Substitutions in a minibinder against a DUF559 domain protein

A phenylalanine flanked by arginines, on a strand near the amino terminus, marks the site considered here. It belongs to a bacterial DUF559 domain-containing protein, the target of a 94-residue minibinder.

Target sequence: MSMERFSREEQNRRARELRRNMTPEERLLWSRLRSNQMGVAFRKQQALGFYFADFVCFEKKLVVELDGSQHAGSEYDAVRDAELRARGFTVLRFWNNEVRENLEGVMERIAEALA

Starting binder: QKFKLEILISKDDNFAQSLELKSGNLILQYTQVFVNGIGLISIMLREEDEEESEEEGFKIPIKLKDLSEDILRKILKKVAKDFGVEIEPTFKRQ

The two are predicted to dock like this:
Amino acid sequence: MSMERFSREEQNRRARELRRNMTPEERLLWSRLRSNQMGVAFRKQQALGFYFADFVCFEKKLVVELDGSQHAGSEYDAVRDAELRARGFTVLRFWNNEVRENLEGVMERIAEALA
Amino acid sequence: QKFKLEILISKDDNFAQSLELKSGNLILQYTQVFVNGIGLISIMLREEDEEESEEEGFKIPIKLKDLSEDILRKILKKVAKDFGVEIEPTFKRQ
């Protein structure tokens, strides 16, 4: 049995690294989420338990994740999503190409989840 | 500080439980999830005035077939010692 311990300091360090390395798709979606543009506050690259969410709205308990096409952690995504859902979060996932090629559709689905 | 956890024991390969408990100024979050028998126990602590993003704690990968009351008591005893709190589990079968 293996127990993995982490601290607030380590979470803060990881969060700083992630913010410095935002992808173009993450920057594109953030441009539409920031500044309460959808009527609620989103946070980017937010620590949430043992995970980091690309975007989260705590008021509505909504997590929005962007995925690359060959993510080797699909099993890890299922466990992670189950944990977040057990804690009351809705989890929406979009492929990076969806954000690039159909941003308005992505925004519609986010708006529906916020309603 | 003392936390009483009512932990569900399930034979379902797909199962989740999340408990959030408050004692004094501390909040303890206990979560267990299993997806096709592959699972994770997470146990986190924060102060009441902090957001969930400030949580610290433990992540314990575990398969459902290896989970038992004895193992959970051992995990929680180690966690309680590290957090400097008391954790008293009870178990309810589903």

Every structure and binding outcome below is computed rather than measured.

The binder's fifth strand pairs with the target's backbone at Glu4 and Phe6. The acidic loop before that strand meets target Arg8, Arg43 and Arg87, while the binder's sheet lies against the target helix bearing Val79 and Glu83. Each candidate is made from, and compared with, the best design so far, called the reference.

The first candidate changes binder Glu54 to Arg. This loop glutamate forms a salt bridge and a backbone hydrogen bond with target Arg8. Per the model, the substitution probably leaves affinity about the same, and it is not kept. The arginine puts like charges together but retains the backbone bond and side-chain packing, which suggests that this particular salt bridge is dispensable.

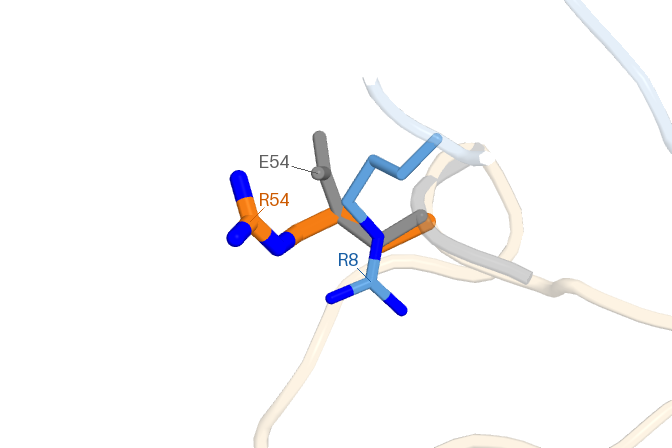
Binder Glu54 to Arg beside target Arg8, with the old side chain gray, the new one orange and target residues blue. Here and below, any dashes link polar atoms that lie close in one sampled model; some don't hold up in repeat predictions, and the text doesn't count them.

The next candidate combines binder Leu40 to Asn, Ile43 to Glu, Ser53 to Ala and Glu54 to Asn. On the fourth strand, Leu40 touches target Val79 and Ile43 has no steady target partner; the loop residues meet target Gln46 and Arg8. Modeling suggests that the binder loses much of its affinity, and the reference stands. No reliable complex emerges. A charge at position 43, which probably faces the binder's core, may disturb the fold, but no single substitution can be blamed.

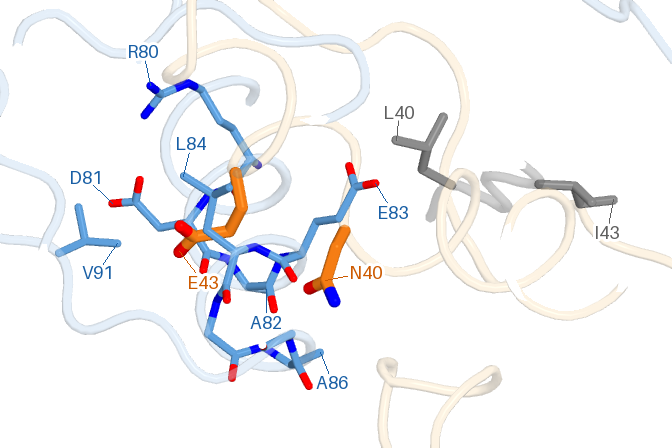
Binder Leu40 to Asn and Ile43 to Glu, laid onto the reference pose near target Ala82, Glu83 and Arg87.

On the binder's third strand, Gln29 to Lys replaces a neutral side chain resting against target Arg87. Following this substitution, the binder is predicted to bind more weakly, so glutamine stays. The lysine still reaches Arg87, and repulsion between the two positive charges is the likely cost.

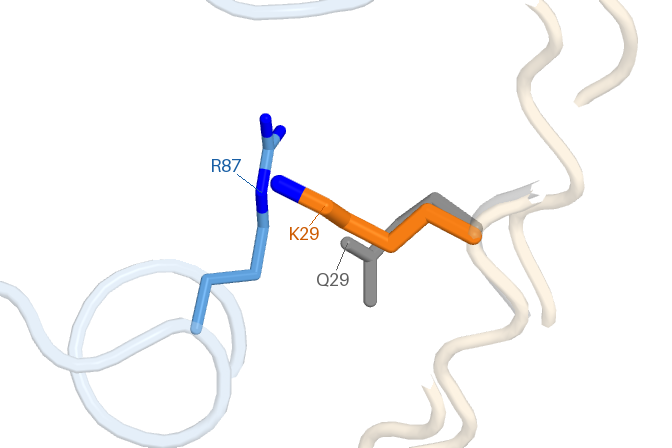
Binder Gln29 to Lys beside target Arg87.

Another candidate joins binder Leu40 to Glu, Met44 to Tyr, Ser53 to Ala and Ile75 to Leu. Met44, on the fourth strand, touches target Phe6 and Gly49; the others touch target Val79, Gln46 and Met1, respectively. The combination greatly reduces predicted affinity and is set aside. The binder cannot be placed with confidence, so contacts offer no explanation.

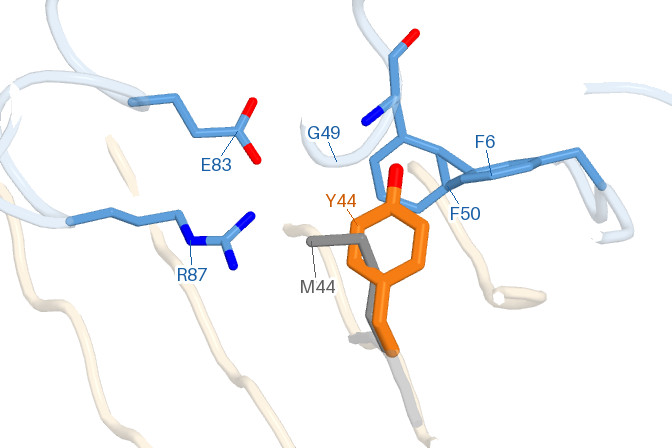
Binder Met44 to Tyr, laid onto the reference pose near target Phe6, Gly49 and Arg87.

Binder Glu50 to Leu alters a loop residue that forms a salt bridge with target Arg8. The computed verdict on binding is much worse, and glutamate remains. Leucine finds no lasting partner, and nearby binder residues lose contacts with target Ser7, Arg8 and Gln46. The salt bridge may therefore help position the whole loop.

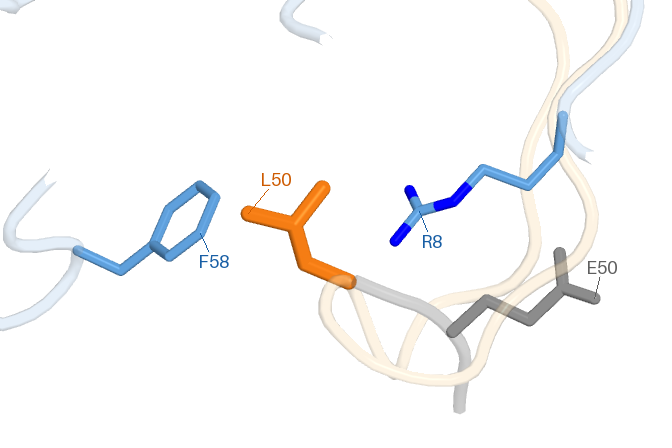
Binder Glu50 to Leu with target Arg8 and Phe58.

On the binder's fifth strand, Lys59 to Arg changes a residue that lies against target Phe50 and holds target Glu4 through both backbone and charge. Per the model, this probably boosts affinity, and the candidate becomes the reference. Arginine keeps the backbone bond, the salt bridge and the Phe50 contact, while binder Gln29 gains a hydrogen bond to target Arg87. Its broad, flat charged group may better suit a spot with both acidic and aromatic neighbors.

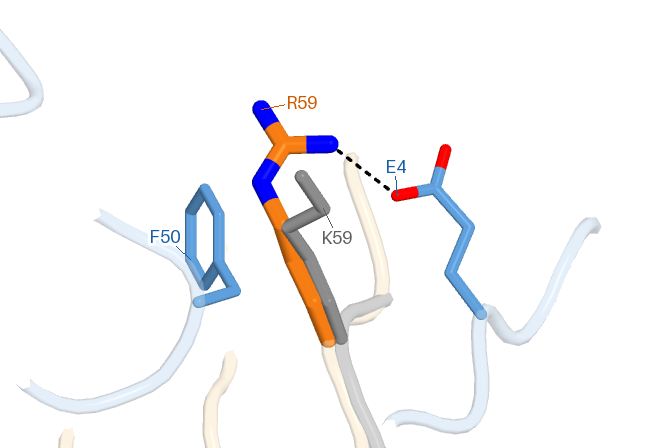
Binder Lys59 to Arg with target Glu4 and Phe50.

With Arg59 in place, binder Gln29 to Asn shortens the amide now bonded to target Arg87. Modeling suggests that the binder roughly retains its affinity, and the reference is unchanged. Asparagine preserves the hydrogen bond and packing, although binder Glu55 leaves target Gly49. A neutral amide of either length seems acceptable beside this arginine.

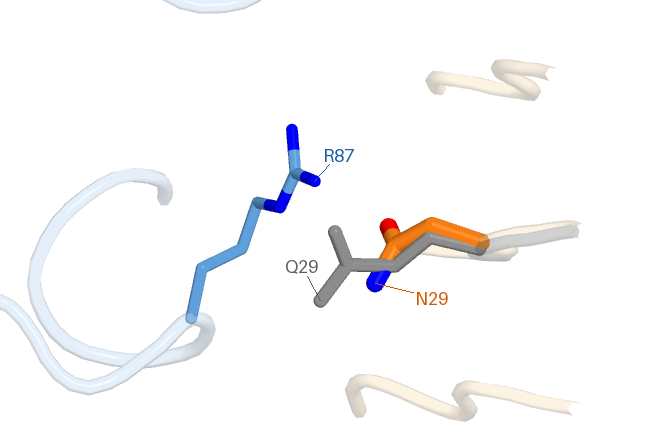
Binder Gln29 to Asn beside target Arg87.

The next candidate carries binder Ser53 to Asp, Phe58 to Ala, Arg59 to Met and Ile60 to Phe. The serine touches the target's Gln46 and Phe58, while the three strand residues cover target Met1, Met3, Glu4, Arg5 and Phe50. With these substitutions, the binder is expected to bind more weakly, and none is kept. Asp53 gains a salt bridge to target Arg43, but Ala58 no longer reaches Arg5 and Met59 cannot pair with the charge of Glu4. The strand's losses plausibly outweigh the loop's gain, though the effects cannot be separated.

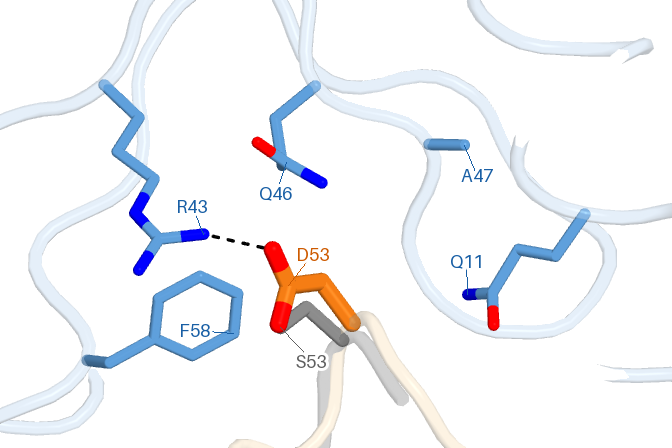
Binder Ser53 to Asp among target Arg43, Gln46 and Phe58.

Binder Glu50 to Asp shortens the acid paired with target Arg8 by one carbon. The substitution reduces modeled affinity and is dropped. Aspartate makes no steady target contact, and neighboring loop residues lose contacts with target Gln46, Phe58 and Lys61. Taken with the leucine result, this implies that position 50 needs reach as well as negative charge.

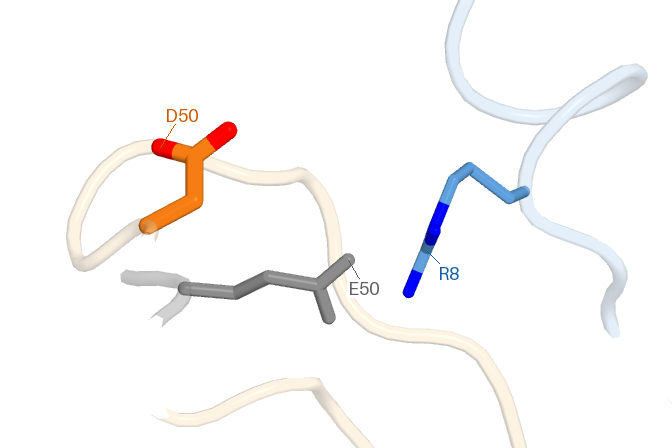
Binder Glu50 to Asp with target Arg8.

Binder Glu56 to Asp falls at the start of the fifth strand, where glutamate forms a salt bridge with target Arg5 and touches target Ser7. The predicted verdict is weaker binding, so Glu56 stays. Aspartate still touches Ser7 and bonds to the backbone of target Arg8, but the salt bridge disappears, probably because the side chain is too short.

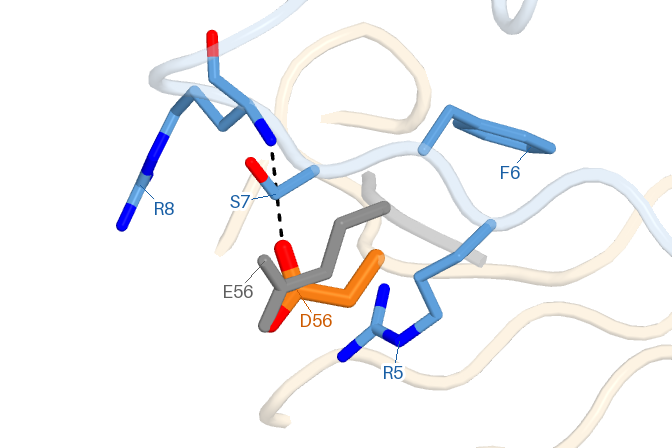
Binder Glu56 to Asp along target Arg5, Phe6, Ser7 and Arg8.

Binder Ser53 to Gly removes the loop side chain lying against target Gln46 and Phe58. According to the model, affinity probably rises, and this candidate becomes the reference. Glycine itself only grazes the target. Elsewhere, binder Met44 trades target Gly49 for Arg87, binder Arg59 gains a hydrogen bond to target Tyr51, and some loop contacts lapse. Glycine's backbone freedom may let the binder settle more favorably, since the local contacts alone do not explain the gain.

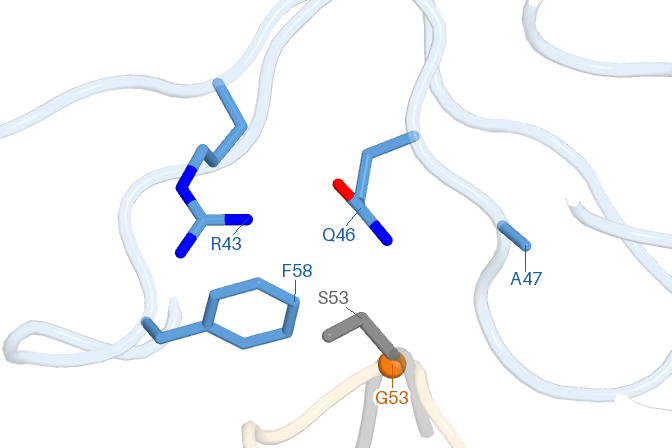
Binder Ser53 to Gly near target Gln46, Ala47 and Phe58.

To the design carrying Gly53 and Arg59, a candidate adds Val35 to Ile, Ile38 to Val, Phe58 to Leu and Ile60 to Leu. Val35 touches target Ala78 and Val79, Ile38 brushes the same helix, and the other two cover target Met1, Met3 and Arg5. Modeling suggests a large loss of affinity, and the reference holds. Without a trustworthy complex the cause remains unknown, but substitutions that look conservative are evidently not always harmless together.

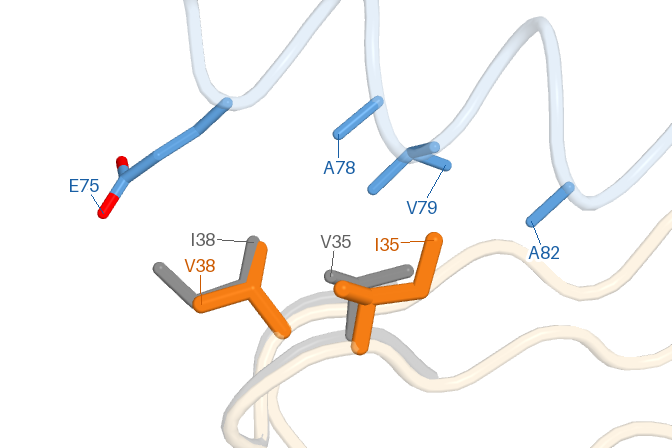
Binder Val35 to Ile and Ile38 to Val, laid onto the reference pose near target Glu75, Ala78, Val79 and Ala82.

Binder Met44 to Phe replaces the flexible side chain now touching target Phe6 and Arg87. After this substitution, the binder is predicted to bind far more weakly, and methionine is retained. The ring touches both residues and also target Gly49, but binder Glu54 loses its salt bridge to target Arg8 and binder Arg59 its hydrogen bond to target Tyr51. A rigid ring may fit here only by displacing other parts of the interface.

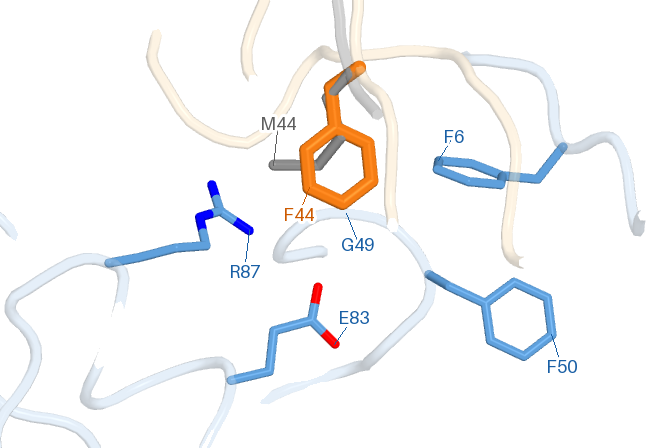
Binder Met44 to Phe among target Phe6, Gly49, Phe50, Glu83 and Arg87.

The next candidate combines binder Ala16 to Ser, Leu40 to Ala, Ser42 to Thr and Lys74 to Glu. In the sheet, Ala16 skims target Ala86, Leu40 touches target Val79, and Ser42 bonds to target Glu83; Lys74, on the helix, has no steady target partner. The combination enhances predicted affinity, and all four enter the reference. Thr42 keeps the hydrogen bond and adds packing against target Phe6 and Glu83, while Glu74 reaches target Met1. Ser16 remains peripheral, and contact with Val79 dwindles. Threonine's extra methyl group is a plausible contributor, but no candidate isolates it.

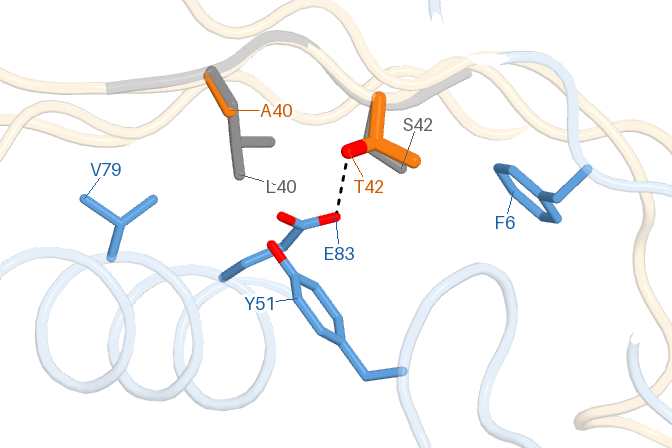
Binder Ser42 to Thr and Leu40 to Ala with target Phe6, Tyr51, Val79 and Glu83.

Binder Glu50 to Val, Glu54 to Leu, Phe58 to Leu and Pro61 to Leu are then tried together. Both glutamates pair with target Arg8, the phenylalanine covers target Met3 and Arg5, and the proline touches target Glu4. The modeled verdict is much poorer binding, and the candidate is discarded. Leu58 keeps its partners and Leu61 adds a backbone bond to target Ser2, but neither loop position holds Arg8. That loss is a likely cause, consistent with the single substitutions at position 50.

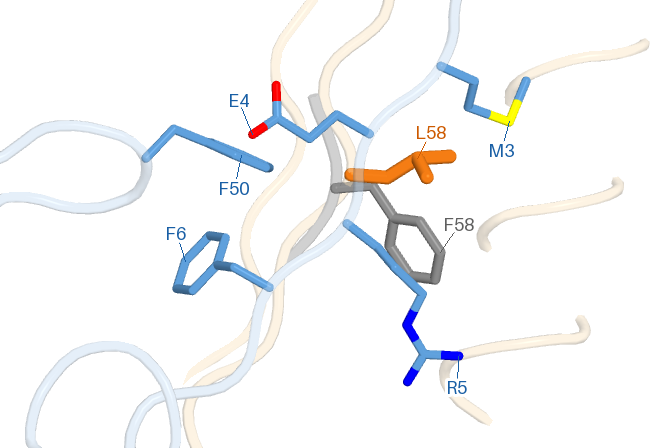
Binder Phe58 to Leu near target Met3, Glu4 and Arg5.

Binder Met44 to Val puts a short, branched side chain where methionine meets target Phe6 and Arg87. Per the model, this probably lowers affinity sharply, and the reference stands. Valine scarcely reaches Phe6 and loses Arg87, presumably leaving a gap for which new loop contacts do not compensate.

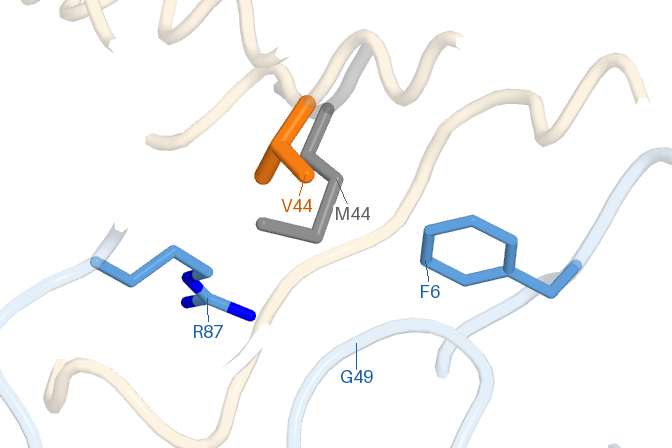
Binder Met44 to Val with target Phe6, Gly49 and Arg87.

Binder Met44 to Phe is also tried in the current reference, where the methionine touches target Arg87 and shares target Phe6 with binder Thr42. Modeling suggests that the binder again loses much of its affinity, so Met44 stays. The ring adds contact with target Gly49, but Thr42 loses both Phe6 and its hydrogen bond to target Glu83. With the valine result, this points to a need for length and flexibility beyond mere hydrophobicity.

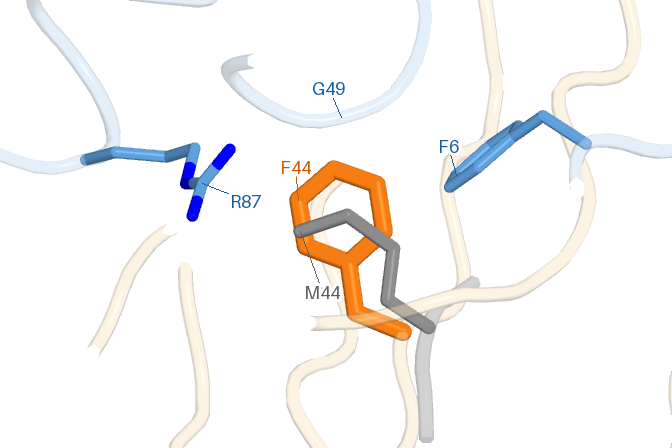
Binder Met44 to Phe with target Phe6, Gly49 and Arg87.

The best design overall carries Ala16 to Ser, Leu40 to Ala, Ser42 to Thr, Ser53 to Gly, Lys59 to Arg and Lys74 to Glu. It is predicted to bind far better than the starting binder, with a confidently modeled interface.

Final binder: QKFKLEILISKDDNFSQSLELKSGNLILQYTQVFVNGIGAITIMLREEDEEEGEEEGFRIPIKLKDLSEDILREILKKVAKDFGVEIEPTFKRQ

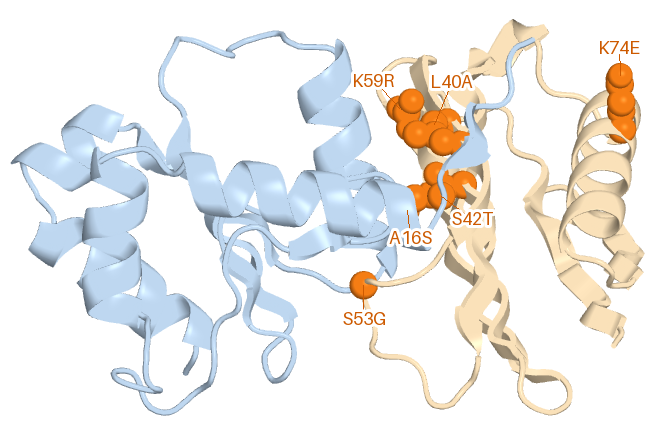
The final complex, with the target pale blue, the binder pale orange and side chains that differ from the start as orange spheres.

Against this target, the predictions favor a binder strand that pairs with the backbone of target Glu4 and Phe6. Along it, they prefer glutamate at position 56 to reach target Arg5, and arginine at 59 to meet target Glu4, Phe50 and Tyr51. Binder Phe58 and Ile60 cover the target's amino-terminal methionines, though neither is tested alone. In the loop, they favor a full-length glutamate at 50 for target Arg8 and glycine at 53, while the charge at 54 matters less.

On the sheet, the predictions favor methionine at 44 against target Phe6 and Arg87, and a neutral amide at 29. Threonine at 42, bonded to target Glu83, is supported only as part of a combination. They argue against a ring or a short branched side chain at 44, a positive charge at 29, shortened acids at 50 or 56, and a hydrophobic residue at 50.